User: The target is bacterial ribonuclease H.

Target sequence: MESLPSKTEIVKIYSDGACSGNPGRGGYGVVLIDGGNRTELSQGYRLTTNNRMELLAAITALQSLEGKRRVKLYTDSRYISEAINLGWVKTWQAKNWRKSGRGKVLNPDLWQKLVGLLDKHQVEVIWVEGHAGHKENERADRLAVAAAKSPALAADEGYENSQASDQPALF

Starting minibinder sequence: MTEEQMYERITDLLEMTGEVQEFRFSLERTPPGSEEARKVQAALNRATEALIKFLAKLKEEIERSQ

The two are predicted to dock like this:
Amino acid sequence: MESLPSKTEIVKIYSDGACSGNPGRGGYGVVLIDGGNRTELSQGYRLTTNNRMELLAAITALQSLEGKRRVKLYTDSRYISEAINLGWVKTWQAKNWRKSGRGKVLNPDLWQKLVGLLDKHQVEVIWVEGHAGHKENERADRLAVAAAKSPALAADEGYENSQASDQPALF
Amino acid sequence: MTEEQMYERITDLLEMTGEVQEFRFSLERTPPGSEEARKVQAALNRATEALIKFLAKLKEEIERSQ
Repeated sequence: MESLPSKTEIVKIYSDGACSGNPGRGGYGVVLIDGGNRTELSQGYRLTTNNRMELLAAITALQSLEGKRRVKLYTDSRYISEAINLGWVKTWQAKNWRKSGRGKVLNPDLWQKLVGLLDKHQVEVIWVEGHAGHKENERADRLAVAAAKSPALAADEGYENSQASDQPALF
Repeated sequence: MTEEQMYERITDLLEMTGEVQEFRFSLERTPPGSEEARKVQAALNRATEALIKFLAKLKEEIERSQ
């Protein structure tokens, strides 16, 4: 049975990250609406940052999709929305994720994953003002906060490994 | 100021402002007066001070290149 064309079904993704302490315990939450189907995703992490949880929320949501899709991704993260919509992610990619001669931009591991997904799908990133009463964004926030308090915390290995490799004066 | 320096400064600015925003969101989600709130407030203060110092240095760099 052939799947419907992606143009007839736009996936709506509402993503949010949360972190106490920052760095500290965090989590992400996702509400994904695909036609009549609603899916919620979340995961807590023992040591991470707010921006990493925002990135992981978007990555996880896009990774869950089958095939190439048309997507509206709603986020209250200025970090994500401005980097993508103002074209800075393309610039970082062209410069091999280098910020300076001393190192790379923050979170290059997650940005590389996200860019691959943005290239795979047709994604429109839509910034929403936080606290504006969008029920799906509020649900994603509650999922992220609850995940961060969960006893089932994963390791953010990309973050933890970057702290172990952060050597003075060599980068 | 070279194009490479401008690129670096703008990238730093995007990352620093994103961090300040996320600390503010974390503080809003944390019970007032808690140990967690004190930690987040301290982190927000440090991030804000770093941003202010960064802007001051950026202004000096722009003035020297003119």

Model: All structures and binding outcomes here are computational estimates, and none has been measured.

User: What does E15→Y do in the binder's first helix?

Model: Predicted affinity falls. E15 forms a salt bridge with target K99 and a hydrogen bond to the backbone of target L106. The tyrosine variant cannot be placed reliably, so a poor fit for the ring is only a guess.

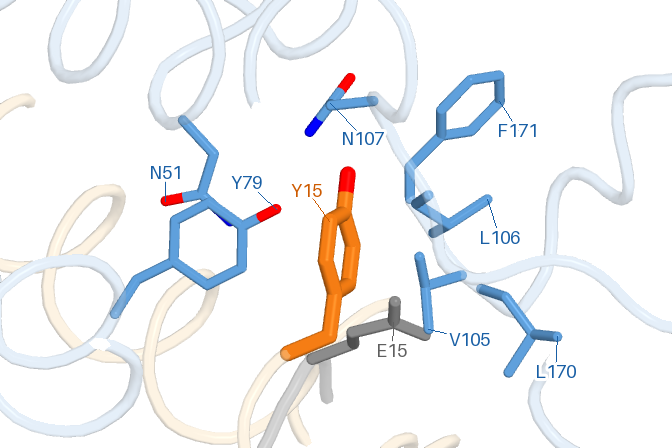
E15→Y, with the old side chain gray, the new one orange, and target residues including V105 and L106 blue. These views use one predicted model apiece and draw its polar contacts as dashes; the text counts only contacts that most of the models share.

User: What about Q21→E, in the same helix?

Model: Predicted affinity rises sharply, making this the incumbent, on which further replacements are made. Glutamine merely rests against target R78. Glutamate also touches target S77 and hydrogen-bonds to the backbones of R78 and Y79. Its negative charge probably suits the exposed amides at the start of that target helix.

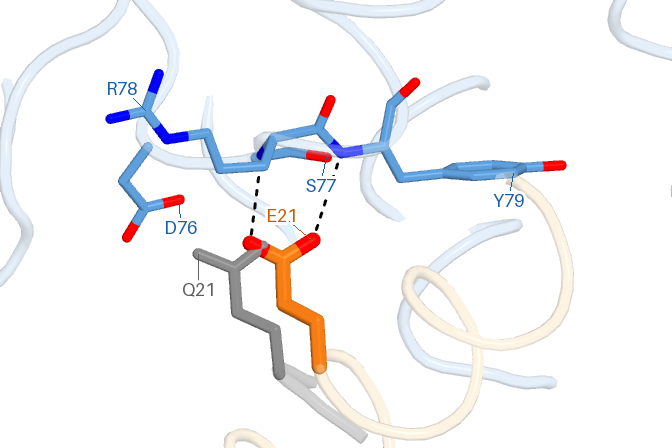
Q21→E beside target S77, R78 and Y79.

User: And E36→Y, in the second helix?

Model: It is predicted to impair binding severely. E36 hydrogen-bonds to target S20 and the G21 backbone. Tyrosine instead lies against target S20, V145 and K149, and the binder shifts, suggesting that the glutamate helps hold it in position.

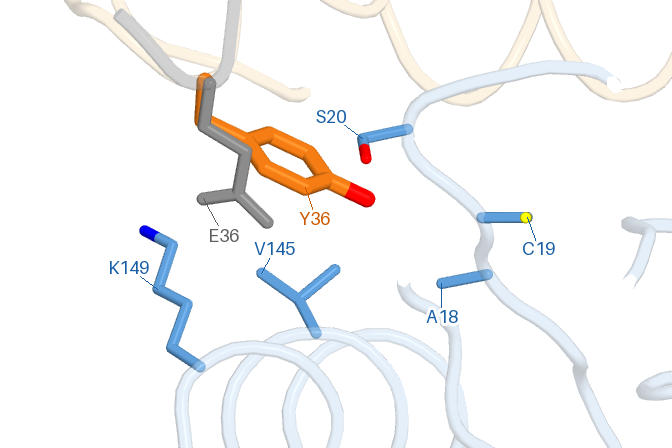
E36→Y near target S20, V145 and K149, with the old binder overlaid on the new pose.

User: How do E21→Y and F23→Y fare together?

Model: Predicted affinity falls steeply. In the incumbent, E21 bonds to the target backbone and F23 touches target N22, but this variant has no dependable modelled arrangement. Losing the glutamate is a plausible cause, though the two effects cannot be separated.

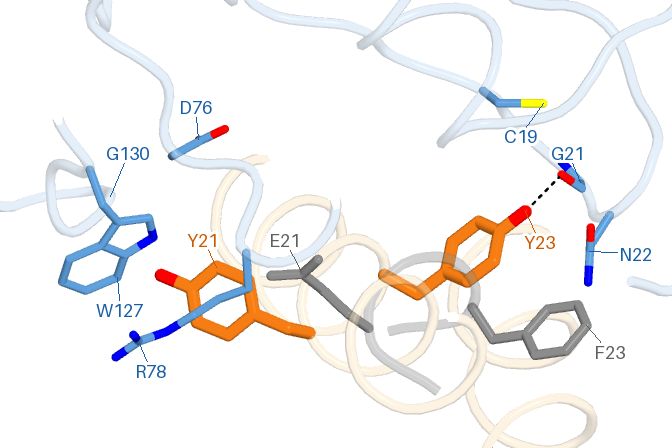
E21→Y and F23→Y, with target residues including N22 and R78.

User: What happens with E8→Q and F23→L, both in the first helix?

Model: The pair is predicted to improve binding and becomes the incumbent. Position 8 still only grazes target K99 and S100, while leucine sits against target N22 as phenylalanine does. Binder S26 gains a hydrogen bond to N22, perhaps because leucine leaves more room, but neither replacement can take sole credit.

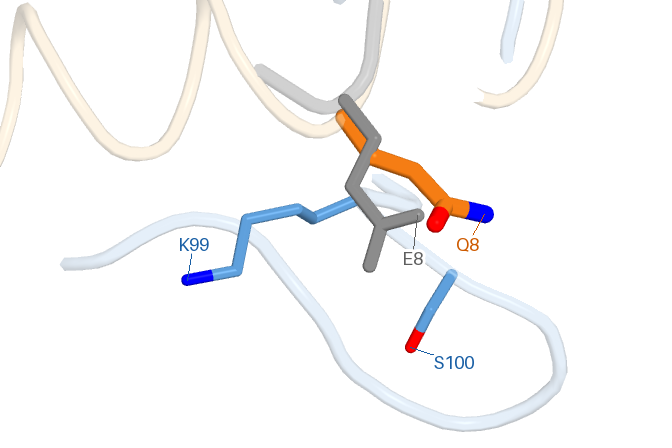
E8→Q beside target K99 and S100.

User: And T17→L with E22→Q, midway along that helix?

Model: There is a large fall in predicted affinity. Neither residue at 17 makes lasting contact with the target. E22 hydrogen-bonds to the backbones of target N50 and N51, whereas glutamine touches target N50 and E54 without those bonds. This may be another helix start that prefers a carboxylate, although T17→L could contribute.

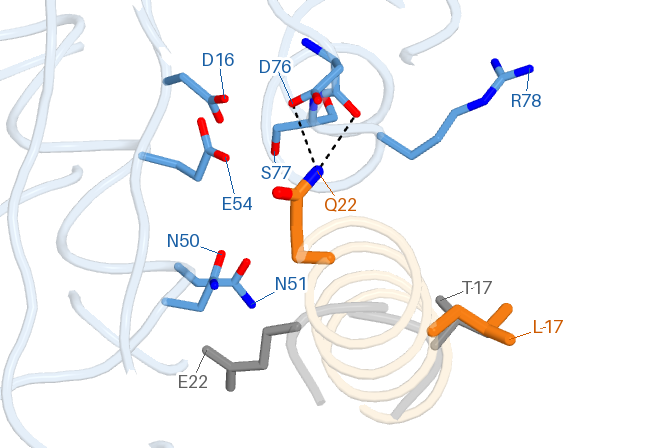
E22→Q and T17→L, with target residues including N50, N51 and E54.

User: What about shortening two side chains, with E4→D and V40→A?

Model: Together they are predicted to impair binding. Near the binder's N terminus, aspartate loses the salt bridge from E4 to target K95. In the second helix, alanine loses valine's contact with target G21, and binder S26, T30 and E36 each lose a hydrogen bond to that loop. Reduced reach at either site could be responsible.

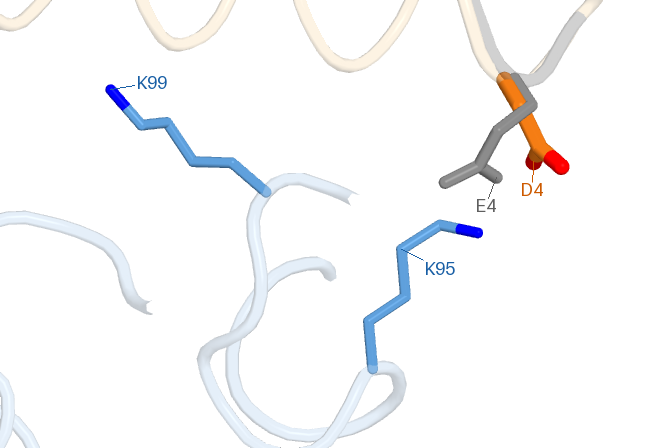
E4→D near target K95 and K99.

User: How does E28→Y do, late in the first helix?

Model: Predicted affinity falls. Glutamate scarcely reaches target H131, while tyrosine settles against it and binder R29 gains contact with target V145. These added contacts do not explain the decline.

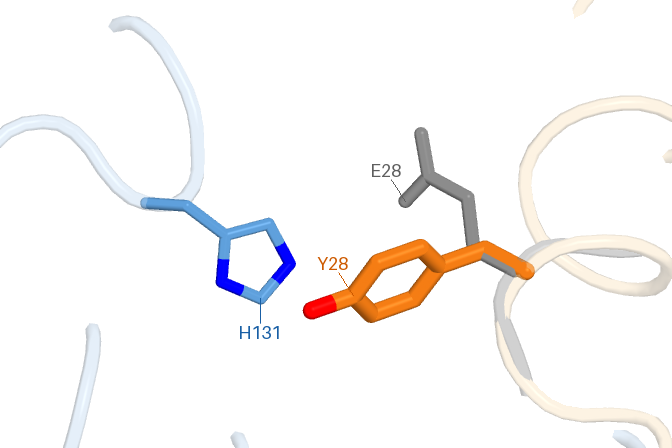
E28→Y beside target H131.

User: What does Q8→D do?

Model: It is predicted to impair binding greatly. Unlike the loosely engaged glutamine, aspartate contacts target K99 and hydrogen-bonds to S100. However, the binder moves: E4 loses its salt bridge to target K95, and Y7 loses its hold on target R98 and K99. The new bonds seem to come at the expense of a better overall fit.

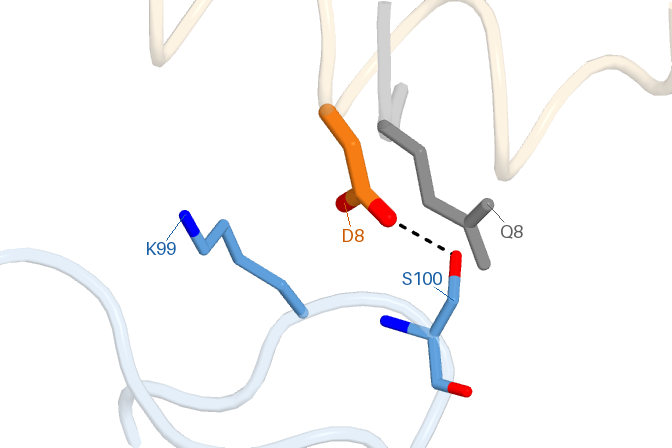
Q8→D beside target K99 and S100.

User: And E15→N?

Model: Predicted affinity is about level, so E15 stays. Asparagine gives up the salt bridge to target K99, keeps touching target L106, and bonds to the backbone of K104 instead of L106. The charge appears dispensable when other polar contacts can form.

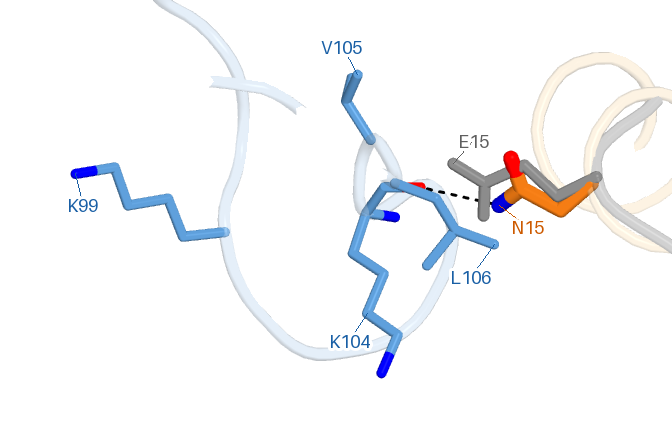
E15→N among target K99, K104, V105 and L106.

User: What about E21→N with F25→Y, a helical turn apart?

Model: This variant's predicted affinity falls a long way. Asparagine only brushes target R78, losing glutamate's backbone bonds, while the ring at 25 trades target N50 for H131 and remains against D76. The result fits a need for glutamate at 21, without clearing the tyrosine.

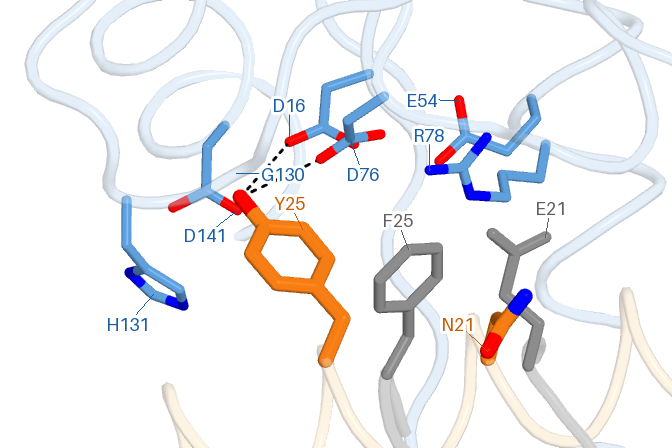
F25→Y and E21→N, with target residues including D76, R78 and H131.

User: How about I10→G and L14→I, in the first helix?

Model: Predicted affinity rises, and both enter the incumbent. Glycine largely gives up the contact between I10 and target W88. I14 keeps leucine's place against the target's aromatic Y79, W88 and W92 but loses A83. Farther away, binder R29 gains target V145. The contacts offer no clear reason for the improvement or for crediting either replacement.

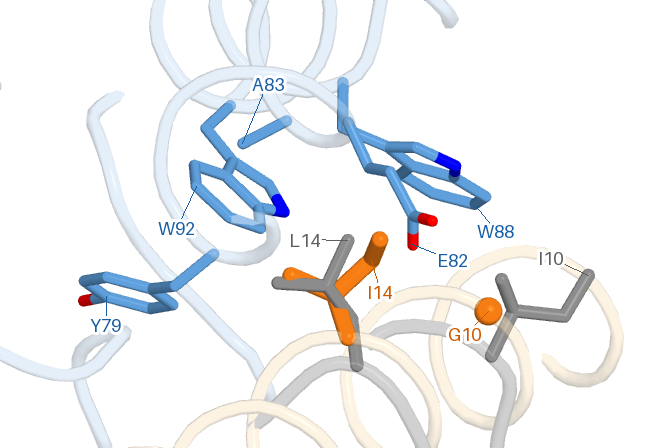
L14→I and I10→G, with target residues including Y79, W88 and W92.

User: What does V40→T do?

Model: It leaves predicted affinity essentially unchanged, and valine is retained. Valine rests on target G21, while the similarly sized but more polar threonine only skims G21 and N22. Close contact here seems to matter little.

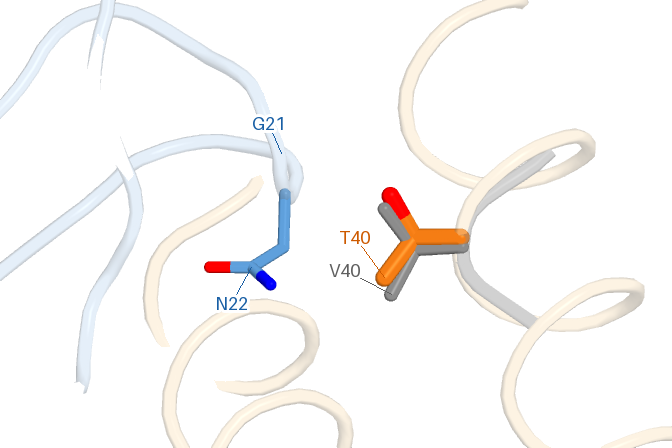
V40→T beside target G21 and N22.

User: And F25→K?

Model: Predicted binding holds steady, so the incumbent stands. Phenylalanine lies against target N50 and D76. Lysine keeps the N50 contact, forms salt bridges with target E54 and D76, and bonds to the D76 backbone. The cost of stripping water from these charges may cancel the gain.

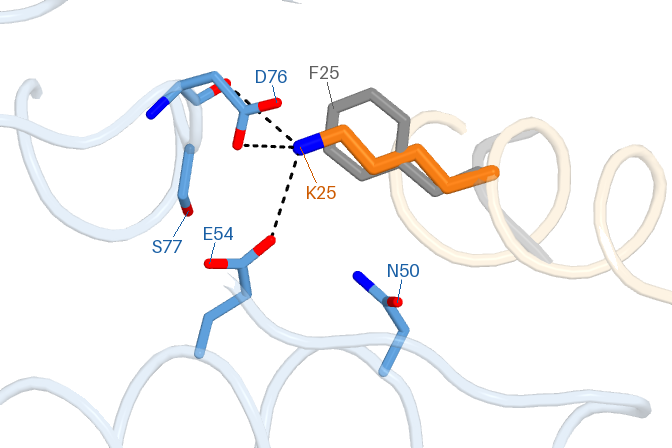
F25→K among target N50, E54, D76 and S77.

User: What happens with E22→W and S26→N?

Model: They are predicted to impair binding substantially. Tryptophan spreads over target C19, G21 and N22 and hydrogen-bonds to N50, but lacks glutamate's backbone bonds. Asparagine loses serine's hydrogen bonds to target C19, G21 and N22. Either larger side chain may disrupt this close polar network.

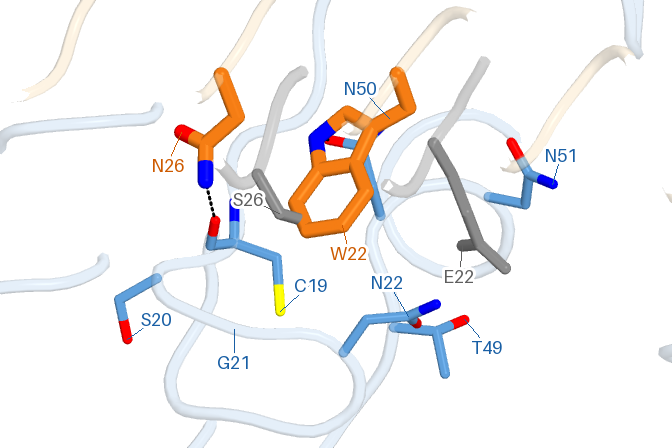
E22→W and S26→N, with target residues including C19, G21, N22 and N50.

User: What about F25→R?

Model: Predicted affinity hardly moves, and F25 remains. Arginine preserves the ring's contacts with target N50 and D76 and adds salt bridges to target D16, E54 and D76. As with lysine, pairing with this acidic patch brings no evident net benefit.

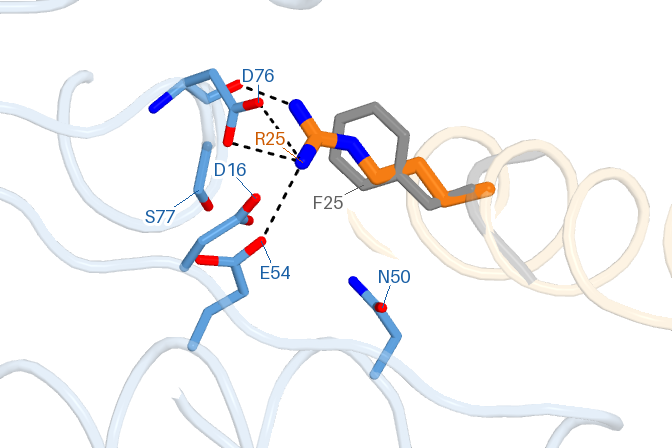
F25→R among target D16, N50, E54 and D76.

User: Which design comes out best, and what does this target want?

Model: The best carries E8→Q, I10→G, L14→I, Q21→E and F23→L. Its predicted affinity is far above the start's, and its interface is modelled with confidence.

Final sequence: MTEEQMYQRGTDLIEMTGEVEELRFSLERTPPGSEEARKVQAALNRATEALIKFLAKLKEEIERSQ

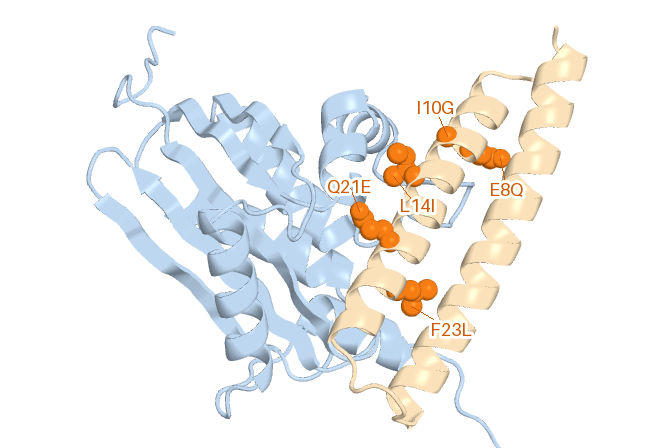
The whole final complex, with the target pale blue, the binder pale orange, and side chains that differ from the start as orange spheres.

The predictions favor glutamates that hydrogen-bond to the target: binder E21 to the backbone of target R78 and Y79, binder E36 to target S20, and binder E22 to the backbone of target N50 and N51. Single replacements support E21 and E36. The case for E22, and for a small polar S26 against the target's C19 to N22 loop, rests on paired replacements.

Binder Y7, T11 and an aliphatic residue at 14 cover the target's aromatic patch around W88 and W92, while binder E4 and R29 pair with target K95 and D141, respectively. Y7, T11 and R29 are never varied, so only their contacts speak for them. There is latitude for asparagine at binder position 15, lysine or arginine at 25, and threonine at 40.

The predictions disfavor tyrosine at 15, 28 or 36, aspartate at 8, and variants that give up E21 or E22. Extra contacts or salt bridges alone do not reliably raise predicted affinity, and both variants noted as shifting the binder lower it sharply.